Researcher: Our nanobody covers a stretch of helical surface and a neighbouring strand on an antibiotic biosynthesis monooxygenase from an Alphaproteobacteria bacterium.

The target sequence is MGGEPMLIVTGEIEIDPAAAEALRAAALPMMEATAREPGCRFYRFYQDVGRPGVFRVYEEWESQADLDAHMTTPHMAEWRRALGEIGVRRRQVRILSGATVREL

The starting binder is QVQLQESGGGLVQAGGSLRLSCAASGSNLRIIYAGWYRQAPGKQRELLASITDRGYTYYADSVKDRFTISRDNAKNTVYLQINSLKPEDTAVYYCNSDILGRGGYINNYWGQGTQVTVSS

This is the structural model for those sequences.
């Protein structure tokens, strides 16, 4: 059970490329606060190299309960507020379960 | 197309109560998270309460004894009961929701807001 990711959460956020710096400014404290949460094993945003307005989040959580608690945190609320001000054109996120980890 | 529609706002005297509703319309959807926010003139939008489809709730300290969030999954609707209202509760109240739709994707939506005005 412990030691391997139980849930992977990943997806894209698309914004006006002109707002990329605003997204970065909101994302930094979001990543820092989320990293302190129980059960958060990994949480980062990545900018698409060919589409400067597209960002991908990649998350690893130990359990569904940890992910559920994450959804109602104050820093998630602040993240949602910030995205509302920035203007999100498209956001699509998936939860993947049942994966096992092997090194290549 | 998914839309969120708030209702239940209005003018109320201090000490009164209102029940706000946030209904999600569309086919093949399920509310995963819903949060109620408010925004007074000149201020940032603030989170008041939230609820998930698994029953986790959050309340801001400023409202935790007066506001109650609940949901009706059959109607795809989330409610905010707001009691013992004060003039400082005057604001536009917004619903924000993560909704699971077709293809298994979760998207986020905001409603247009409903005005609550509390007179002294």
């Amino acid at each position: 059970m412990g030691g391997e990711p139980m849930l992977i959460v990943t997806g894209e956020i698309e914004i006006d490329p002109a707002a990329a710096e605003a997204l970065r400014a909101a994302a930094l404290p979001m990543m820092e606060a989320t990293a302190r949460e129980p059960g958060c094993r990994f949480y980062r945003f990545y900018q698409d190299v060919g589409r400067p307005g597209v960002f991908r989040v990649y998350e690893e959580w130990e359990s569904q309960a940890d992910l559920d608690a994450h959804m109602t945190t104050p820093h998630m609320a602040e993240w949602r507020r910030a995205l509302g001000e920035i203007g999100v054109r498209r956001r699509q996120v998936r939860i993947l379960s049942g994966a096992t980890v092997r090194e290549l | 197309q998914v839309q969120l529609q708030e209702s239940g706002g209005g003018l109320v005297q201090a000490g009164g109560s209102l029940r706000l509703s946030c209904a999600a319309s569309g086919s093949n959807l399920r509310i995963i998270y819903a949060g109620w926010y408010r925004q007074a003139p000149g201020k940032q939008r603030e989170l008041l309460a939230s609820i998930t489809d698994r029953g986790y709730t959050y309340y801001a300290d400023s409202v935790k004894d007066r506001f109650t969030i609940s949901r009706d999954n059959a109607k795809n609707t989330v409610y905010l009961q707001i009691n013992s209202l004060k003039p400082e509760d005057t604001a536009v109240y917004y619903c924000n929701s993560d909704i699971l739709g077709r293809g298994g994707y979760i998207n986020n939506y905001w409603g247009q807001g409903t005005q609550v005005t509390v007179s002294s």

What lies where?

Modeller: Numbering each chain sequentially, the binder's CDR1 and CDR2 loops face the target's helical side, around Asp68 and Met71. CDR3 reaches target Arg80 and the strand around Arg91. All structures and binding effects here are computed, and none is measured.

Researcher: Take the mutation R54N. In CDR2, Arg54 lies against target Gln64 and forms a salt bridge with Asp68. How does it compare with the incumbent, our best design so far?

Modeller: It is predicted to weaken binding. The mutant has no reliable placement, perhaps because in this setting a shorter, neutral side chain cannot make up for the lost charge pair.

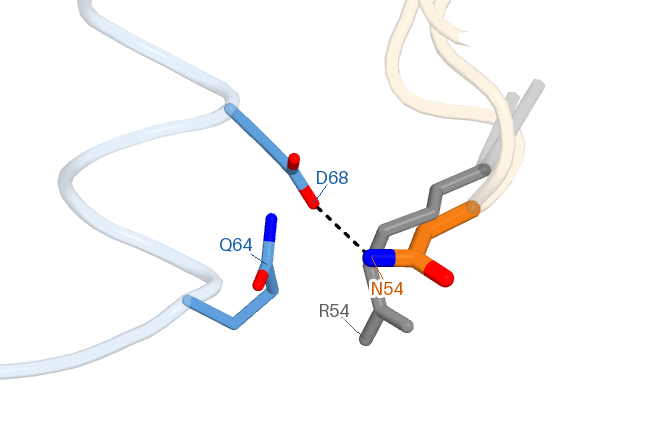
R54N beside target Gln64 and Asp68, with the old side chain gray, the new one orange and target residues blue. Dashes in these pictures mark polar contacts in a single prediction; the text goes by what most predictions agree on, which may be fewer bonds.

Researcher: What about Y33N+Y56S+I106V? Tyr33 in CDR1 rests on target Met71 and Arg80, and Tyr56 in CDR2 on Asp68. Ile106 in CDR3 touches target Ile95 and pairs backbones with Val93.

Modeller: The modelled interaction gets much weaker, and the binding position is uncertain. Removing two aromatic rings may cost packing, though the three effects cannot be separated.

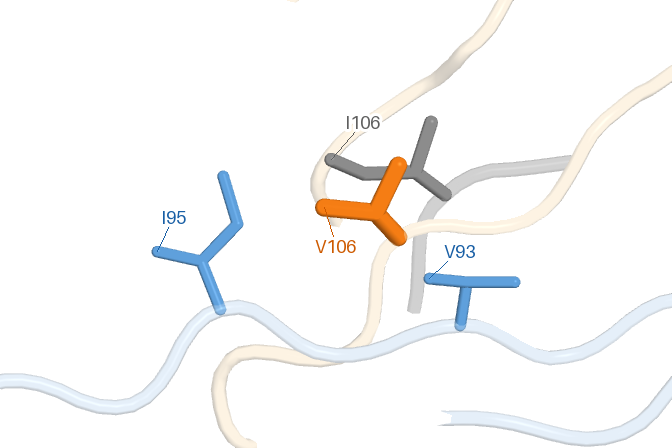
I106V with target Val93 and Ile95.

Researcher: And S50T+N96T+D98H? Ser50 grazes target Thr72, Asn96 grazes Arg80, and Asp98 in CDR3 forms salt bridges with Arg80 and Arg91.

Modeller: This mutant is predicted to bind far worse, with no dependable pose. Histidine cannot supply a negative charge to those arginines, a plausible cause but not an isolated one.

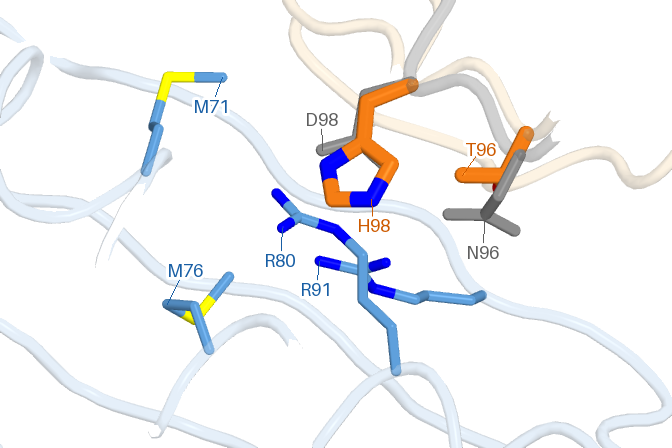
D98H and N96T, laid onto the earlier design's pose, with target Met71, Met76, Arg80 and Arg91.

Researcher: Y33I+R54H+Y56D changes the tyrosine on target Met71 and Arg80, plus the arginine and tyrosine that meet Asp68. What happens?

Modeller: It is predicted to weaken binding greatly, leaving the arrangement unresolved. An acid arrives near target Asp68 just as that residue loses its positive partner, which could add to the cost of losing the rings.

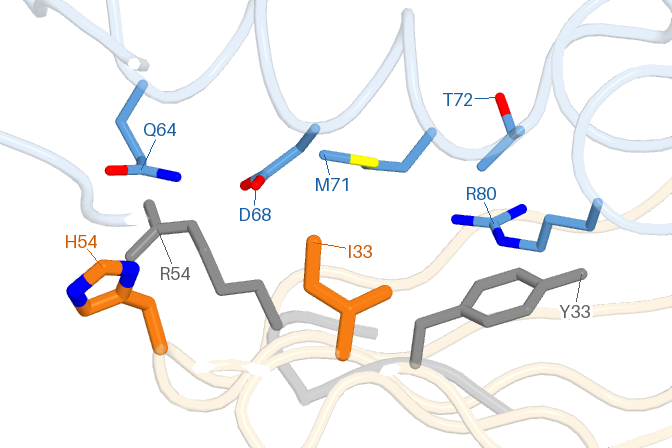
Y33I and R54H with target Gln64, Asp68, Met71, Thr72 and Arg80.

Researcher: Consider I32S+Y58W+N107S. Ile32 in CDR1 sits on target Met71, Tyr58 in CDR2 brushes Thr72, and Asn107 in CDR3 brushes Arg91 and Gln92.

Modeller: The modelled interaction gets far weaker, and no clear pose emerges. Lost hydrophobic contact or tryptophan's bulk might matter, but I cannot single out a mutation.

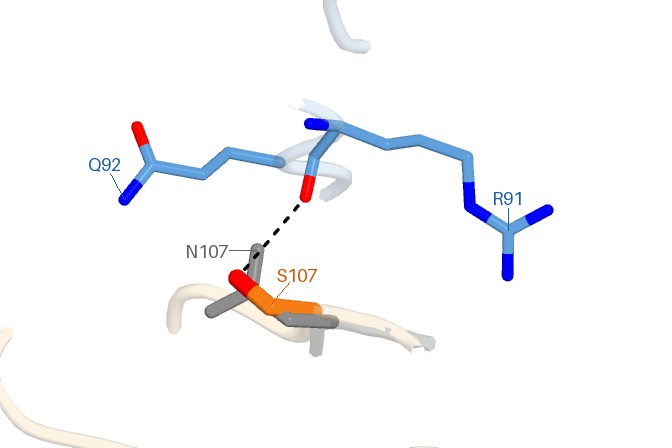
N107S with target Arg91 and Gln92.

Researcher: How about Y58H+I106D+N108D? Tyr58 skims target Thr72, Ile106 lies along Val93 and Ile95, and Asn108 leans on Arg91.

Modeller: It is predicted to bind much worse and has no settled position. Despite the nearby target arginines, aspartate at 106 may be a poor fit against the hydrophobic side chains of the strand.

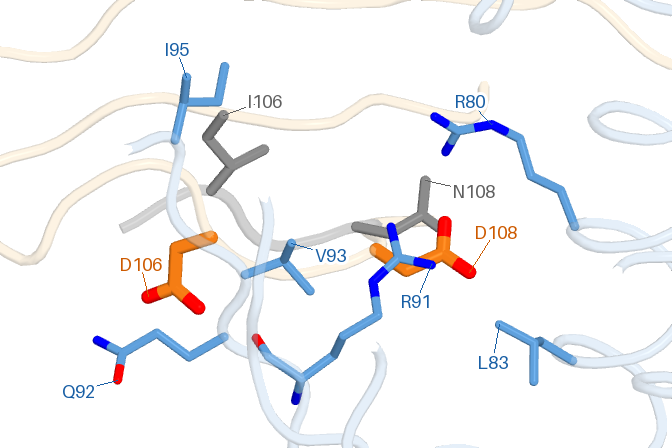
I106D and N108D with target Arg80, Leu83, Arg91, Gln92, Val93 and Ile95.

Researcher: What does R54Y do in place of the arginine that touches target Gln64 and pairs with Asp68?

Modeller: The modelled interaction gets weaker. Tyr54 still touches both, and binder Thr52 gains contact with target Met71, but that packing apparently does not repay the missing salt bridge.

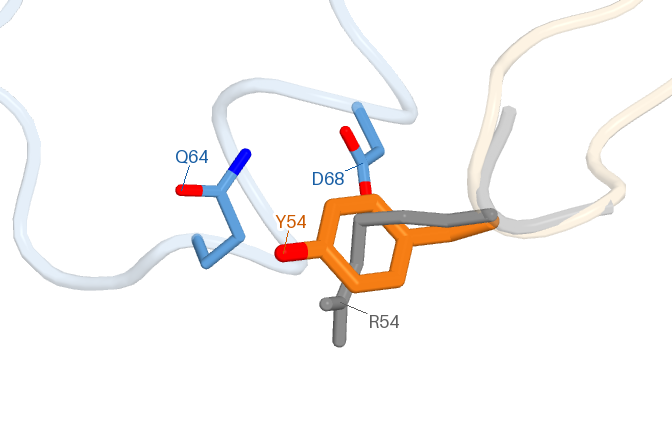
R54Y with target Gln64 and Asp68.

Researcher: Take S50Y+Y56G+N96R. Ser50 and Asn96 only just reach target Thr72 and Arg80 respectively, while Tyr56 rests on Asp68.

Modeller: Together they are predicted to weaken binding sharply, with no trustworthy pose. Crowding at 50, a lost ring at 56 and positive charge near target Arg80 could each contribute.

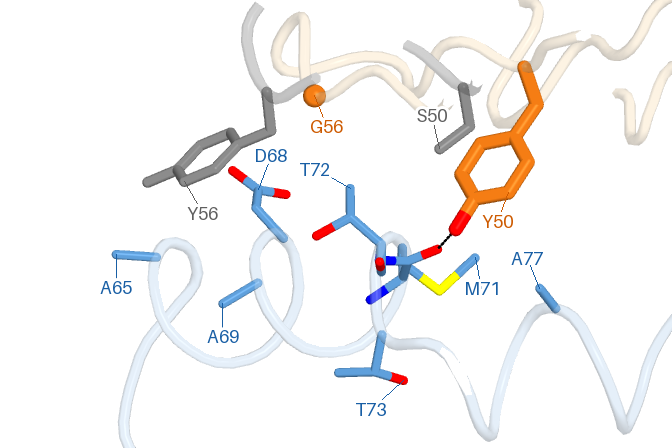
S50Y and Y56G with target Ala65, Asp68, Ala69, Met71, Thr72, Thr73 and Ala77.

Researcher: And Y33S alone, replacing the ring against target Met71 and Arg80?

Modeller: The mutant is predicted to bind worse, and its placement is uncertain. A flat ring can lie against both methionine and arginine, whereas serine is probably too small to span them.

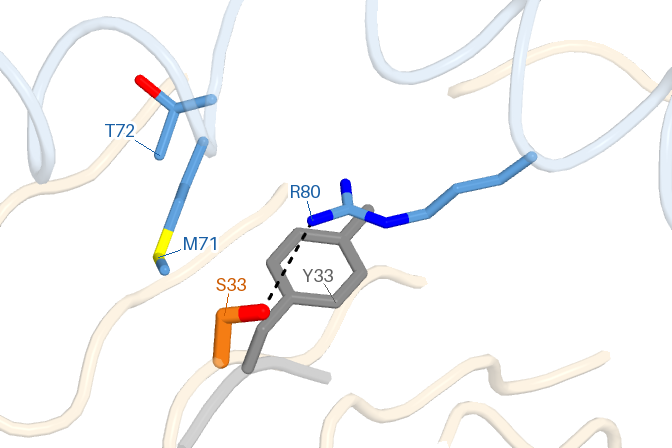
Y33S with target Met71, Thr72 and Arg80.

Researcher: What about Y56D alone, where tyrosine rests on target Asp68?

Modeller: It is predicted to weaken binding. Asp56 ends up close to target Asp68, so repulsion between the acids probably compounds the loss of the ring.

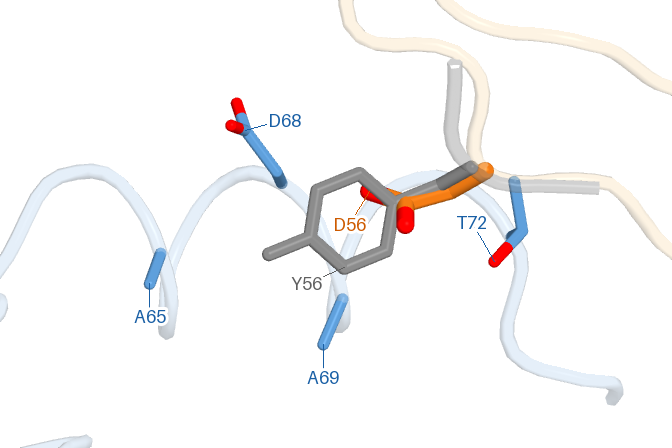
Y56D with target Ala65, Asp68, Ala69 and Thr72.

Researcher: And N96R by itself? That CDR3 asparagine makes only glancing contact with target Arg80.

Modeller: The modelled interaction gets much weaker, with no reliable arrangement. A long, positive side chain may crowd or repel Arg80, so even a marginal contact can be sensitive to change.

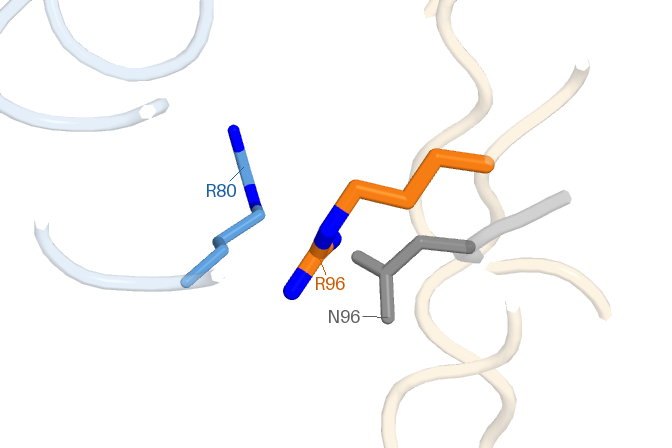
N96R with target Arg80.

Researcher: How does I32M+S50P+I106V fare? Ile32 touches target Met71, Ser50 grazes Thr72, and Ile106 contacts Ile95 and the backbone of Val93.

Modeller: It is predicted to bind worse. Pro50 and binder Tyr58 now press on target Thr72, and Val106 keeps the backbone bond. However, Met32 finds no lasting partner, and Val106 no longer reaches Ile95. Binder Tyr37, Gln44 and Tyr105 also lose their hydrogen bond to Ala77, contact with Arg81 and hydrogen bond to Arg94, respectively. The losses seem to outweigh the gains.

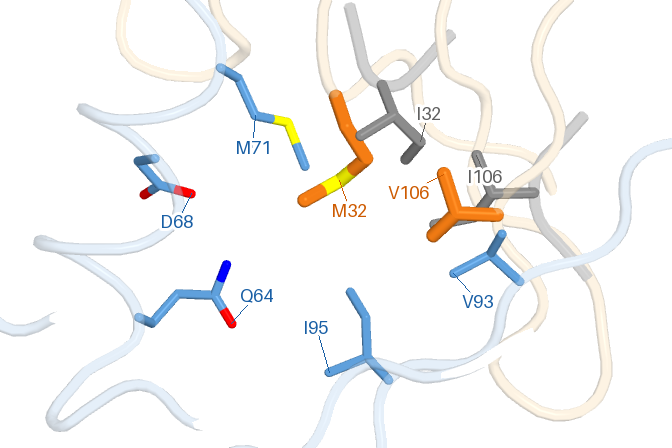
I106V and I32M with target Gln64, Asp68, Met71, Val93 and Ile95.

Researcher: Consider I32T+Y105R+N107G. Ile32 meets target Met71, Tyr105 in CDR3 lies on Gln92 and hydrogen-bonds to Arg94, and Asn107 skims Arg91 and Gln92.

Modeller: These are predicted to weaken binding greatly, and the pose is unclear. Arg105 would bring positive charge to an arginine-rich strand, while glycine might loosen the loop.

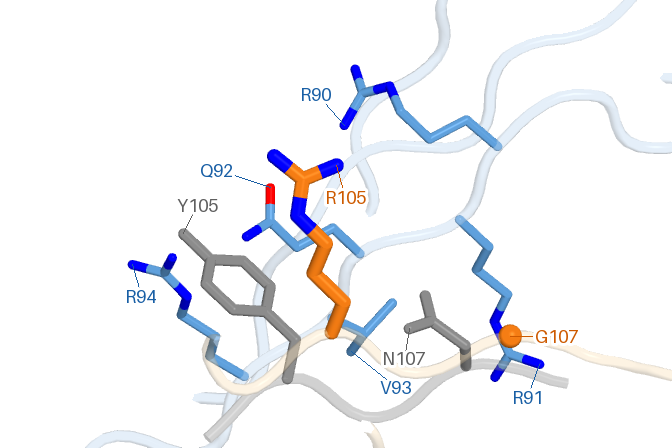
Y105R and N107G with target Arg90, Arg91, Gln92, Val93 and Arg94.

Researcher: What about N107S alone, at that light contact with target Arg91 and Gln92?

Modeller: It is predicted to strengthen binding, and this mutant becomes the incumbent. Ser107 brushes the same two residues, so the contacts do not explain the gain. The earlier triple containing it probably suffered from its other mutations.

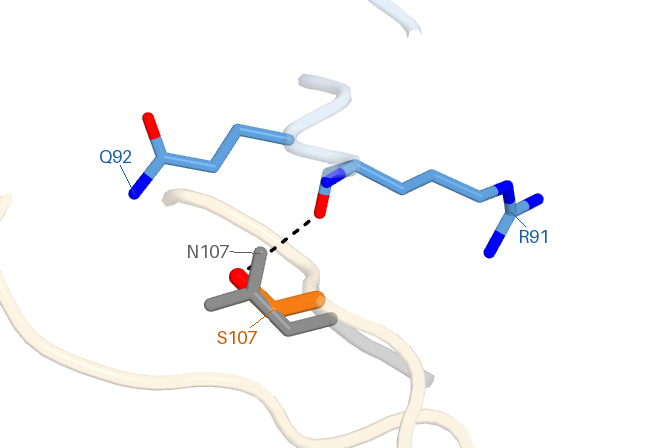
N107S beside target Arg91 and Gln92.

Researcher: On that incumbent, what does Y56G+Y105R+N108L do? Tyr56 now rests on target Ala69, Tyr105 on Gln92 and Arg94, and Asn108 on Arg91.

Modeller: The modelled interaction gets far weaker, with no convincing placement. Losing a ring on each side of the site may be responsible, though none of these mutations appears alone.

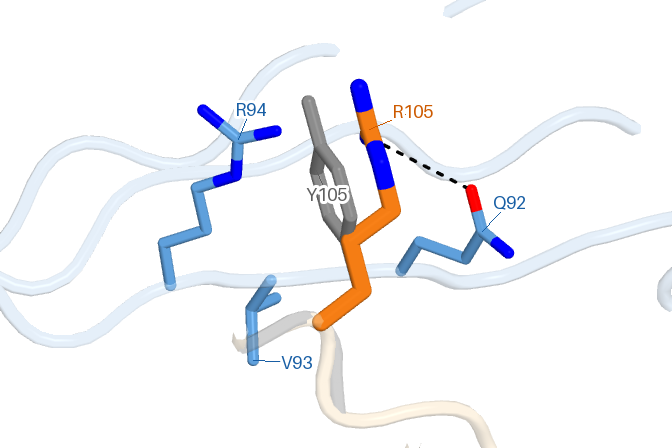
Y105R with target Gln92, Val93 and Arg94.

Researcher: And R54N+Y58K+L100I, also with Ser107 in place? Arg54 touches target Gln64 and pairs with Asp68, Tyr58 grazes Thr72 and Pro74, and Leu100 in CDR3 has no persistent target contact.

Modeller: This mutant is predicted to bind far better and becomes the incumbent. Asn54 hydrogen-bonds to target Asp68, Lys58 lies against Thr72, and Ile100 still has no regular partner. Binder Thr52 gains contact with Asp68, the Gly103 backbone hydrogen-bonds to Gln92, and Tyr105 reaches Arg90. Framework residues Tyr37, Gln44 and Leu47 let go of target Ala77 and Arg81.

This suggests the binder settles differently, relying more on its loops. R54N alone is predicted to weaken binding in the starting design, so its effect seems to depend on the accompanying mutations, and no single one earns the credit.

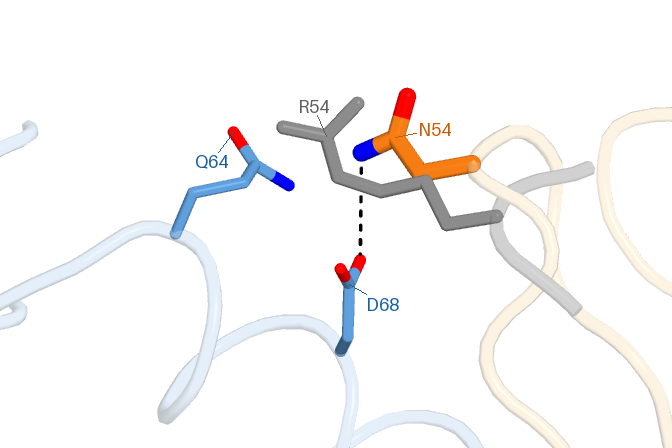
R54N with target Gln64 and Asp68.

Researcher: Which design comes out best overall?

Modeller: The one carrying R54N+Y58K+L100I+N107S. It is predicted to bind far better than the start, with a confidently modelled interface.

Its sequence is QVQLQESGGGLVQAGGSLRLSCAASGSNLRIIYAGWYRQAPGKQRELLASITDNGYTKYADSVKDRFTISRDNAKNTVYLQINSLKPEDTAVYYCNSDIIGRGGYISNYWGQGTQVTVSS

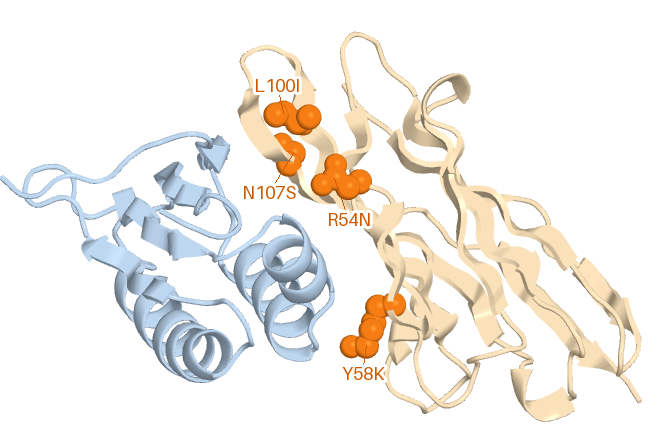
The final complex, with the target pale blue, the binder pale orange and side chains that differ from the start as orange spheres.

Researcher: So what does this target want from a binder?

Modeller: On the helical side, the predictions favor aromatic rings at binder positions 33 and 56: Tyr33 against target Met71 and Arg80, and Tyr56 across Asp68, Ala69 and Thr72. Position 54 does best with a polar partner for Asp68, either arginine in the starting background or asparagine alongside Lys58, Ile100 and Ser107. Binder Thr52 and Lys58 add packing along the same helix.

In CDR3, they favor keeping an acid at 98 between target Arg80 and Arg91, a ring at 105 against Arg90 and Gln92, and hydrophobic Ile106 against Arg91 and Val93, although these positions change only in combinations. Backbone hydrogen bonds also hold the loop, from Gly103 to target Gln92 and from Ile106, now to Arg91. Serine is preferred to asparagine at 107.

The predictions argue against shrinking the interface tyrosines, placing an acid beside target Asp68, or putting arginine beside target Arg80.